Designing a nanobody against a MADS-box protein of Erythranthe guttata

The target was a MADS-box domain-containing protein from Erythranthe guttata, a member of a well-known family of transcription factors. The binding site joined one face of a helix to a neighbouring strand and the loop after it.

Target sequence: MGRVKLQIKKIENTTNRQVTFSKRRNGLIKKAYELSVLCDVDVALLMFSPSGRVSIFSGNSSIEEIMARYVNLPEHERGR

Starting nanobody: EVQLVESGGGLVEAGGSLRLSCVASGLTSYLKGMAWFRQVPGQEREFVSHILKIDGRTYYADSVKGRFTISRDNAKNAMYLQMNELKPDDTAVYYCAAALIYTIDARDPDDFFFWGQGTQVTVSS

The two are predicted to dock like this:
């Protein structure tokens, strides 16, 4: 298995950084989508690209609803 | 497992109008927006228009502003593109696309995860 295909360090070339971000973001979103669907769970992703553009994923619940669910947890279950 | 099916393409004379439709099926509750792209053979896909699910905001390529109108019918899981004042330069295969992510003014094909098979629009002079 190719689990060590690329050295994990900051990509200095800005164009290559943006290309890598887009590819990795899409892979991450696909996994979040699969997890949300297969397990029927709340998943939210919030990302800002190297150029500052926002990308938001959530399943059937909005990111606002998911954040409200977290805020409404008992205080001892938050931030632990 | 989202499927997108376009319809409404065809041959039209310059100055004419066409209305494209795209019907989505499957896990459509996950979609955050839908878009139209177009492609001429030998060229990359070009952004045409995007509509957000959350509030219905619309975005257009400069080349189609004022002539094209994107709309949706959430009850039918459908999106439409009303194309008026068509020009020969609008000739292309038009693709419906759908996003799993919310991104304002999304114009990059990589922002869209699901794609239809396309419908041909041909504008004769």
């Amino acid at each position: 298995m190719g689990r060590v295909k690329l050295q994990i360090k900051k990509i200095e070339n800005t164009t290559n950084r943006q290309v890598t971000f887009s590819k990795r973001r899409n892979g991450l979103i696909k996994k979040a989508y699969e997890l949300s669907v297969l397990c029927d769970v709340d998943v939210a992703l919030l990302m800002f690209s190297p150029s500052g553009r926002v990308s938001i994923f959530s399943g059937n619940s909005s990111i606002e609803e998911i954040m409200a669910r977290y805020v409404n947890l008992p205080e001892h279950e938050r931030g632990r | 497992e989202v499927q997108l099916v376009e319809s409404g393409g065809g041959l039209v004379e310059a100055g004419g109008s066409l209305r494209l439709s795209c019907v989505a099926s499957g896990l459509t509750s996950y979609l955050k927006g839908m878009a139209w792209f177009r492609q001429v053979p030998g060229q990359e896909r070009e952004f045409v228009s995007h509509i957000l699910k959350i509030d219905g905001r619309t975005y257009y390529a400069d080349s189609v502003k004022g002539r094209f109108t994107i709309s949706r019918d959430n009850a039918k899981n459908a999106m439409y593109l009303q194309m008026n004042e068509l020009k020969p330069d609008d000739t292309a295969v038009y693709y419906c696309a759908a996003a799993l992510i919310y991104t304002i003014d999304a114009r990059d094909p990589d922002d869209f995860f699901f794609w239809g098979q396309g419908t041909q629009v041909t504008v004769s002079s």

Residues are numbered sequentially along each chain, not by an antibody scheme. The target's helix, from Ser22 to Val37, presented charged and polar groups at one end and the more hydrophobic Ile29, Tyr33 and Val37 further along. The strand ran from Gly52 to Ser58, followed by Gly59 and Asn60. The nanobody met this surface mainly through its CDR1 and CDR3 loops. All structures and outcomes described here were computed, not measured.

The first candidate changed Tyr30 to Leu in CDR1, and its predicted affinity declined. The tyrosine had lain against the target's Tyr33, Ser36, Val37, Phe57 and Gly59 and hydrogen-bonded to Ser36. No reliable pose emerged with leucine, suggesting that hydrophobicity alone could not replace the broad ring.

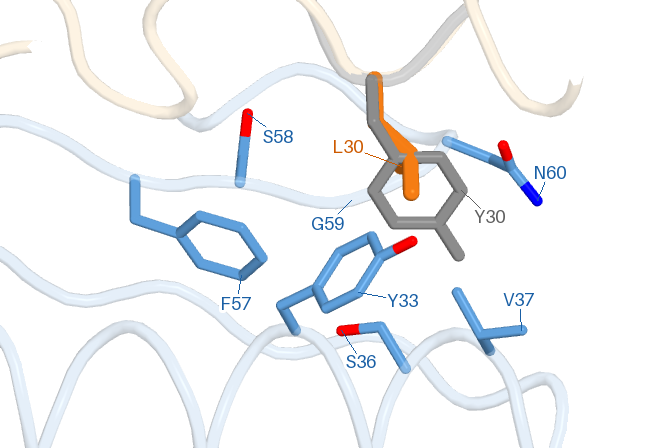
Tyr30 to Leu beside target Tyr33, Val37 and Phe57, with the old side chain gray, the new one orange and the target's residues blue. Only one of the repeated predictions is pictured each time, with dashes for its possible hydrogen bonds; the discussion ignores those that don't recur across predictions.

Leu27 to Gln together with Tyr30 to His, both in CDR1, yielded a looser binder in the prediction. Leu27 had rested on the target's Val37, so both edits brought more polar groups to a largely hydrophobic patch. The complex could not be modelled with confidence, and neither edit could be blamed alone.

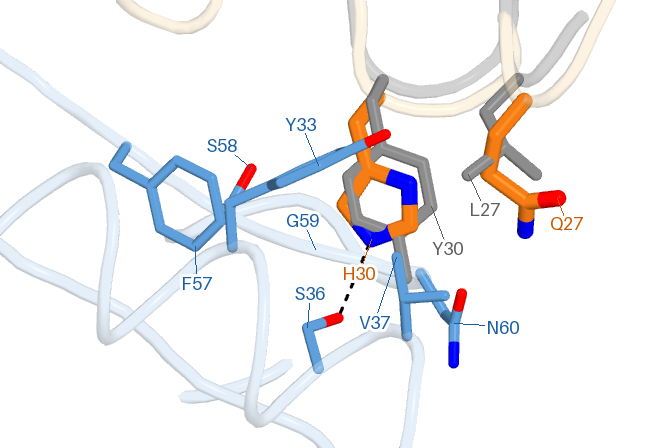
Leu27 to Gln and Tyr30 to His, with target Tyr33, Ser36, Val37 and Phe57.

When Tyr30 to His was made by itself, predicted binding went down. Histidine kept the hydrogen bond to the target's Ser36 and most of the packing, although the nanobody's Glu1 lost its backbone hydrogen bond to target Tyr33. The smaller, more polar ring probably covered the patch less well.

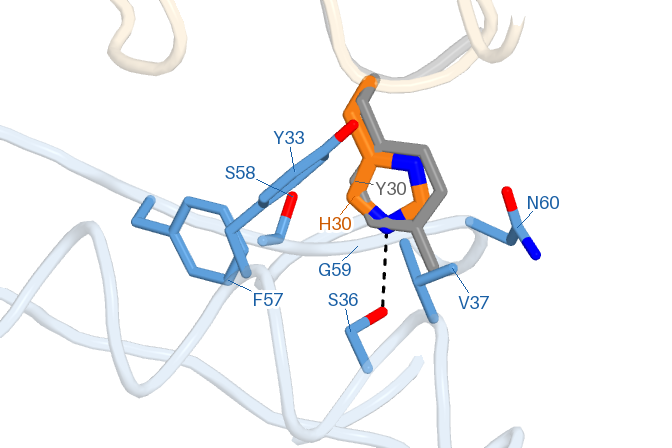
Tyr30 to His, with target Tyr33, Ser36, Val37 and Phe57.

For the Arg57 to Ser candidate, computed affinity held steady. Neither side chain at this CDR2 position made lasting contact with the target, and the edit was not retained.

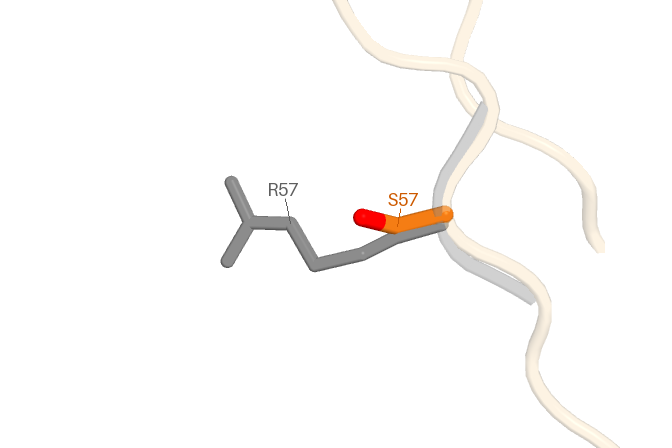
Arg57 to Ser, with no target residue close enough to be drawn.

Ser29 to Val, in CDR1, yielded a binder predicted to be about equivalent to the starting design, which was kept. A hydrogen bond to the target's Asn60 gave way to packing against it. The bonds from the nanobody's Glu1 to Tyr33 and from its Tyr30 to Ser36 also disappeared, so none of these seemed essential.

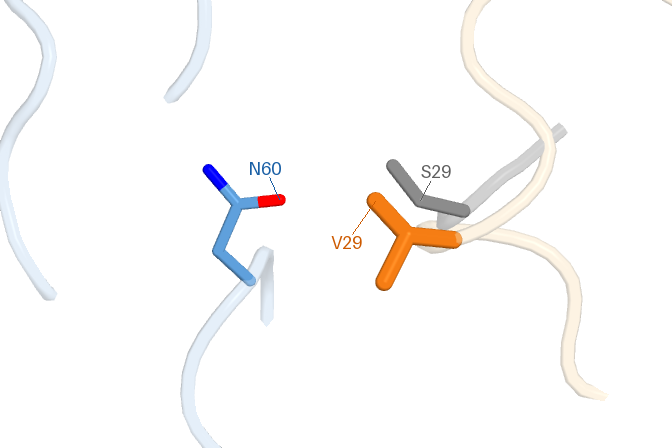
Ser29 to Val, with target Asn60.

With Ile101 to Leu and Phe113 to Leu in CDR3, modelled binding fell. Ile101 had touched the target's Ile29, Ile56 and Phe57, where helix meets strand, and Phe113 had touched Asn26 and Ile29. No dependable pose remained. Both edits preserved hydrophobicity, so shape may have mattered, but their effects could not be separated.

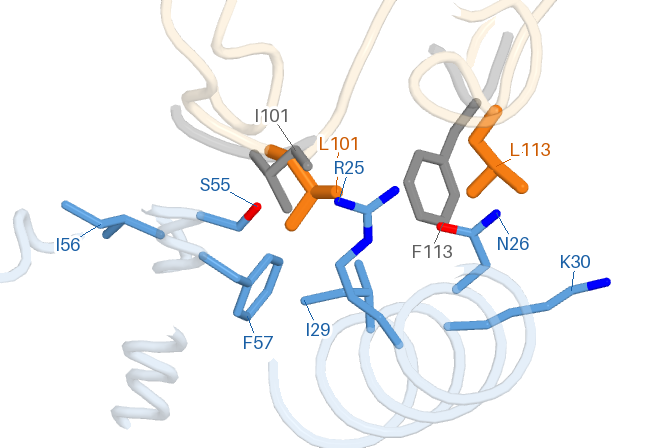
Ile101 to Leu and Phe113 to Leu, with target Asn26, Ile29, Ile56 and Phe57.

For Tyr30 to Gly, predicted affinity declined sharply, and the nanobody could not be placed reliably. Glycine left no side chain to cover the target's Tyr33, Val37 and Phe57, and may also have made CDR1 more flexible.

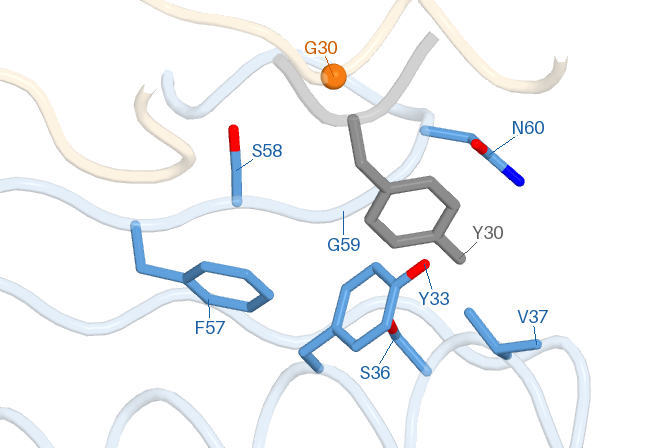
Tyr30 to Gly, with target Tyr33, Val37 and Phe57.

Ile104 to Thr, in CDR3, gave a binder expected to match the starting design and was set aside. Isoleucine had formed a backbone hydrogen bond to the target's Arg53, which threonine only grazed, and the nanobody's Glu1 again lost its bond to Tyr33. The isoleucine side chain apparently contributed little.

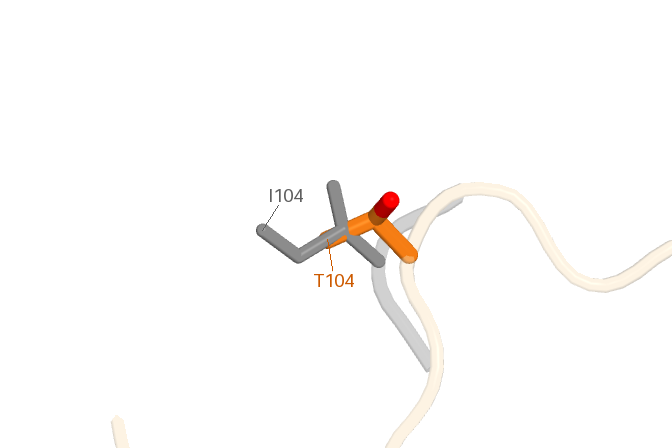
Ile104 to Thr, with no target residue near enough to be shown.

When Phe113 was changed to Gln, predicted binding went up, and this candidate became the best design so far. The phenylalanine had only pressed against the target's Asn26 and Ile29, whereas glutamine hydrogen-bonded to Asn26, kept Ile29 and reached Lys30. The nanobody's Asp110 traded a backbone bond to Asn26 for a salt bridge with Lys23, while its Thr103 lost a bond to Ser55. An amide on a flexible stem plausibly suited this partly polar stretch of helix.

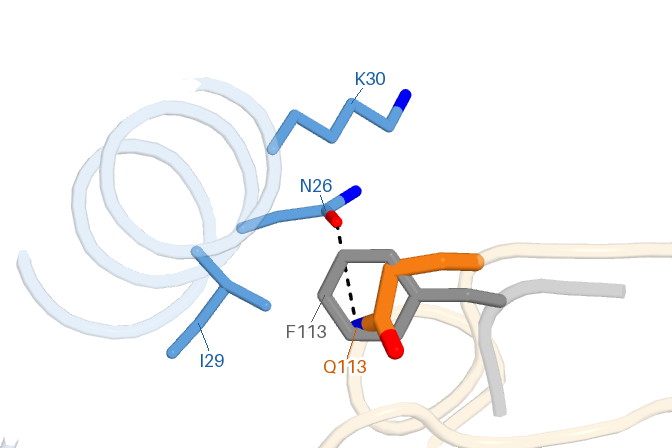
Phe113 to Gln, with target Asn26, Ile29 and Lys30.

For Ile101 to Ala, added to that design, computed affinity improved, and both edits were carried forward. Alanine gave up the isoleucine's contacts with the target's Arg25 and Ile56 but kept Ile29 and Phe57. The nanobody's Thr103 regained its bond to Ser55 and lost one to the Val54 backbone, and its Tyr30 lost the bond to Ser36. The contacts alone did not explain the gain, though a smaller residue may have let CDR3 settle more comfortably.

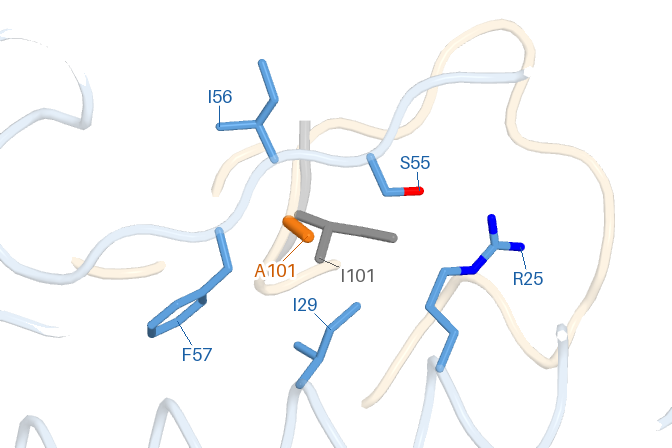
Ile101 to Ala, with target Arg25, Ile29, Ile56 and Phe57.

Leu100 to Lys, in CDR3, yielded a far looser binder in the model, with no trustworthy pose. Leucine had sat among the target's Ile29, Tyr33 and Phe57, where burying a charge would probably be costly.

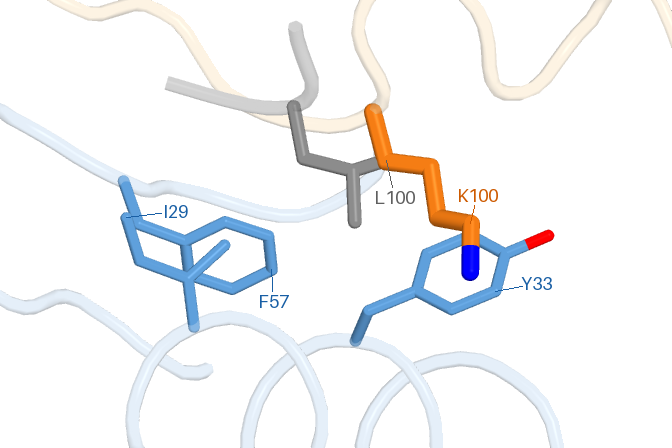
Leu100 to Lys, with target Ile29, Tyr33 and Phe57.

With Leu27 to Phe, predicted binding stayed about where it was, and leucine was retained. The ring kept the contact with the target's Val37 and added Tyr33, so this position had room for more bulk but drew no clear benefit from it.

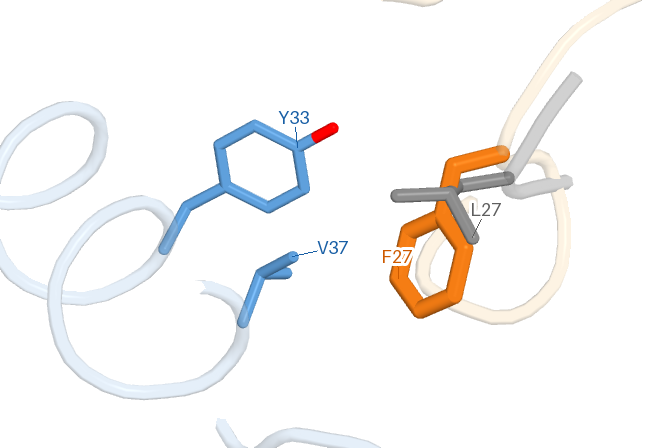
Leu27 to Phe, with target Tyr33 and Val37.

For Gln113 to Val, computed affinity dropped steeply. The short, branched side chain touched only the target's Lys30, having lost both the hydrogen bond to Asn26 and the contact with Ile29.

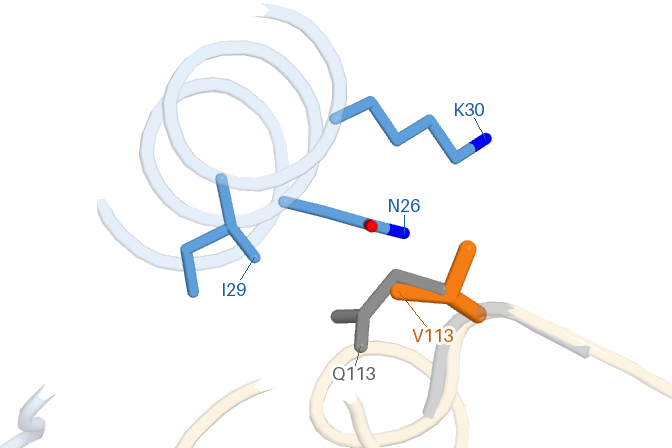
Gln113 to Val, with target Asn26, Ile29 and Lys30.

Gln113 to Met yielded a binder predicted to be much looser than the best design so far. Methionine reached the target's Asn26 and Lys30 but made no hydrogen bond and missed Ile29, while the nanobody's Asp110 lost its hold on Ser22 and Lys23. Since methionine is about as long as glutamine, reach alone seemed insufficient.

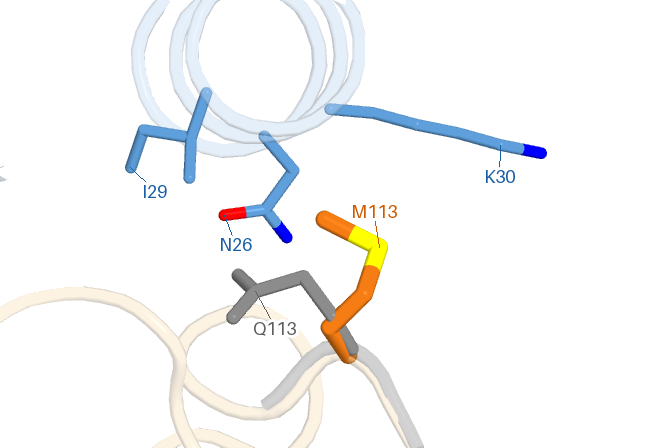
Gln113 to Met, with target Asn26, Ile29 and Lys30.

When Tyr102 in CDR3 was changed to Ile, modelled binding stayed level, and the edit was not adopted. Both residues hydrogen-bonded to the target's Ile56 backbone to backbone, which needs no particular side chain. The nanobody's Asp111 lost its salt bridge with Arg53 at no evident net cost.

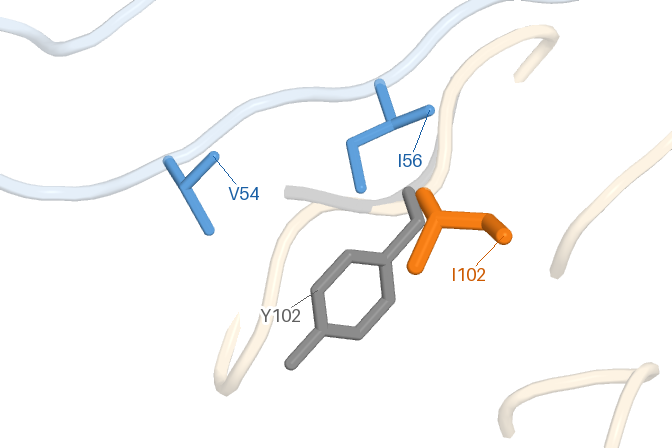
Tyr102 to Ile, with target Val54 and Ile56.

For Leu27 to Tyr combined with Tyr30 to Asp, predicted affinity declined. Tyr27 still rested on the target's Val37, but Asp30 kept only Tyr33 from the tyrosine's wide footprint. The nanobody's Lys32 also lost its bond to the Ser58 backbone, and its Phe114 left Tyr33. Earlier candidates pointed to position 30 as the likelier cause, although neither edit was tested alone.

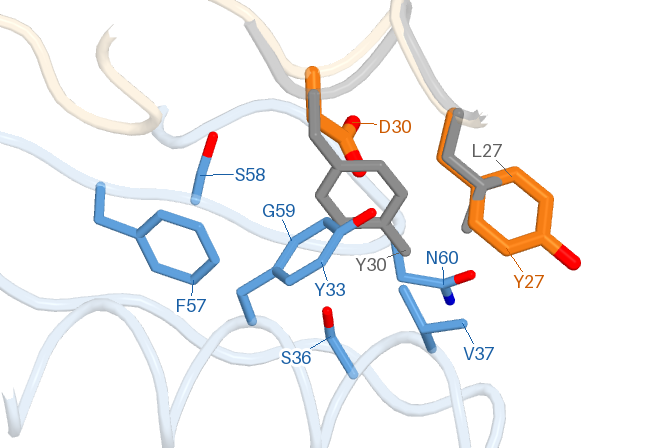
Leu27 to Tyr and Tyr30 to Asp, with target Tyr33, Val37, Phe57 and Ser58.

Ile104 to Gln with Asp108 to Phe, both in CDR3, yielded a tighter binder in the prediction, and both were kept. Gln104 preserved the packing and backbone bonds that isoleucine made with the target's Arg53 and Val54 in this design, and added a hydrogen bond to the Val54 backbone. Asp108 had only brushed Ser22, whereas Phe108 lay against Arg53, as aromatic rings often do with arginine. Either edit, or both, could have produced the gain.

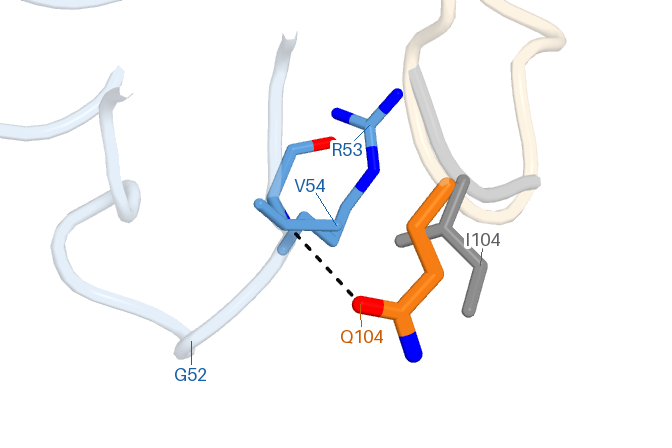
Ile104 to Gln, with target Gly52, Arg53 and Val54.

The best design overall therefore carried Ile101 to Ala, Ile104 to Gln, Asp108 to Phe and Phe113 to Gln. It was predicted to bind far better than the starting nanobody, with a confidently modelled interface.

Final nanobody: EVQLVESGGGLVEAGGSLRLSCVASGLTSYLKGMAWFRQVPGQEREFVSHILKIDGRTYYADSVKGRFTISRDNAKNAMYLQMNELKPDDTAVYYCAAALAYTQDARFPDDFQFWGQGTQVTVSS

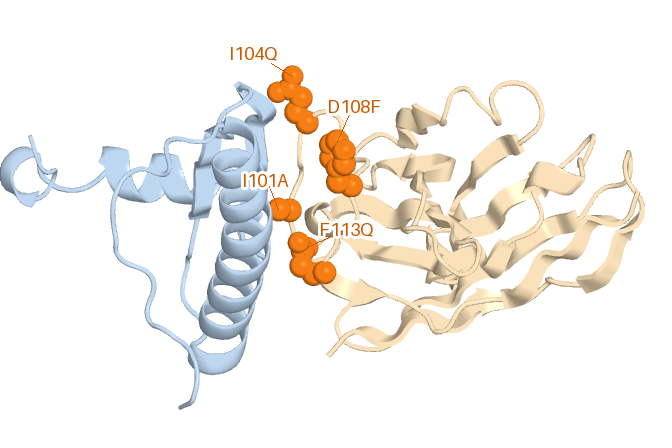
The final complex, with the target pale blue, the nanobody pale orange and the side chains that differ from the start as orange spheres.

Taken together, the predictions favored hydrophobic cover for the target's Ile29, Tyr33, Val37 and Phe57. On the nanobody this meant tyrosine at position 30, leucine at 100, a small alanine at 101, and leucine or phenylalanine at 27. At the polar end of the helix they favored glutamine at 113, bonded to target Asn26, in a design whose Asp110 and Asp111 paired with target Lys23, Arg25 and Arg53. The target's strand was held largely through backbone hydrogen bonds from nanobody positions 102 and 104, and glutamine at 104 with phenylalanine at 108 was favored as a pair. Nanobody positions 29, 57 and 102 tolerated the substitutions tried. The changes to avoid, according to the predictions, were a smaller residue in place of Tyr30, a positive charge at 100, and a nonpolar side chain in place of Gln113.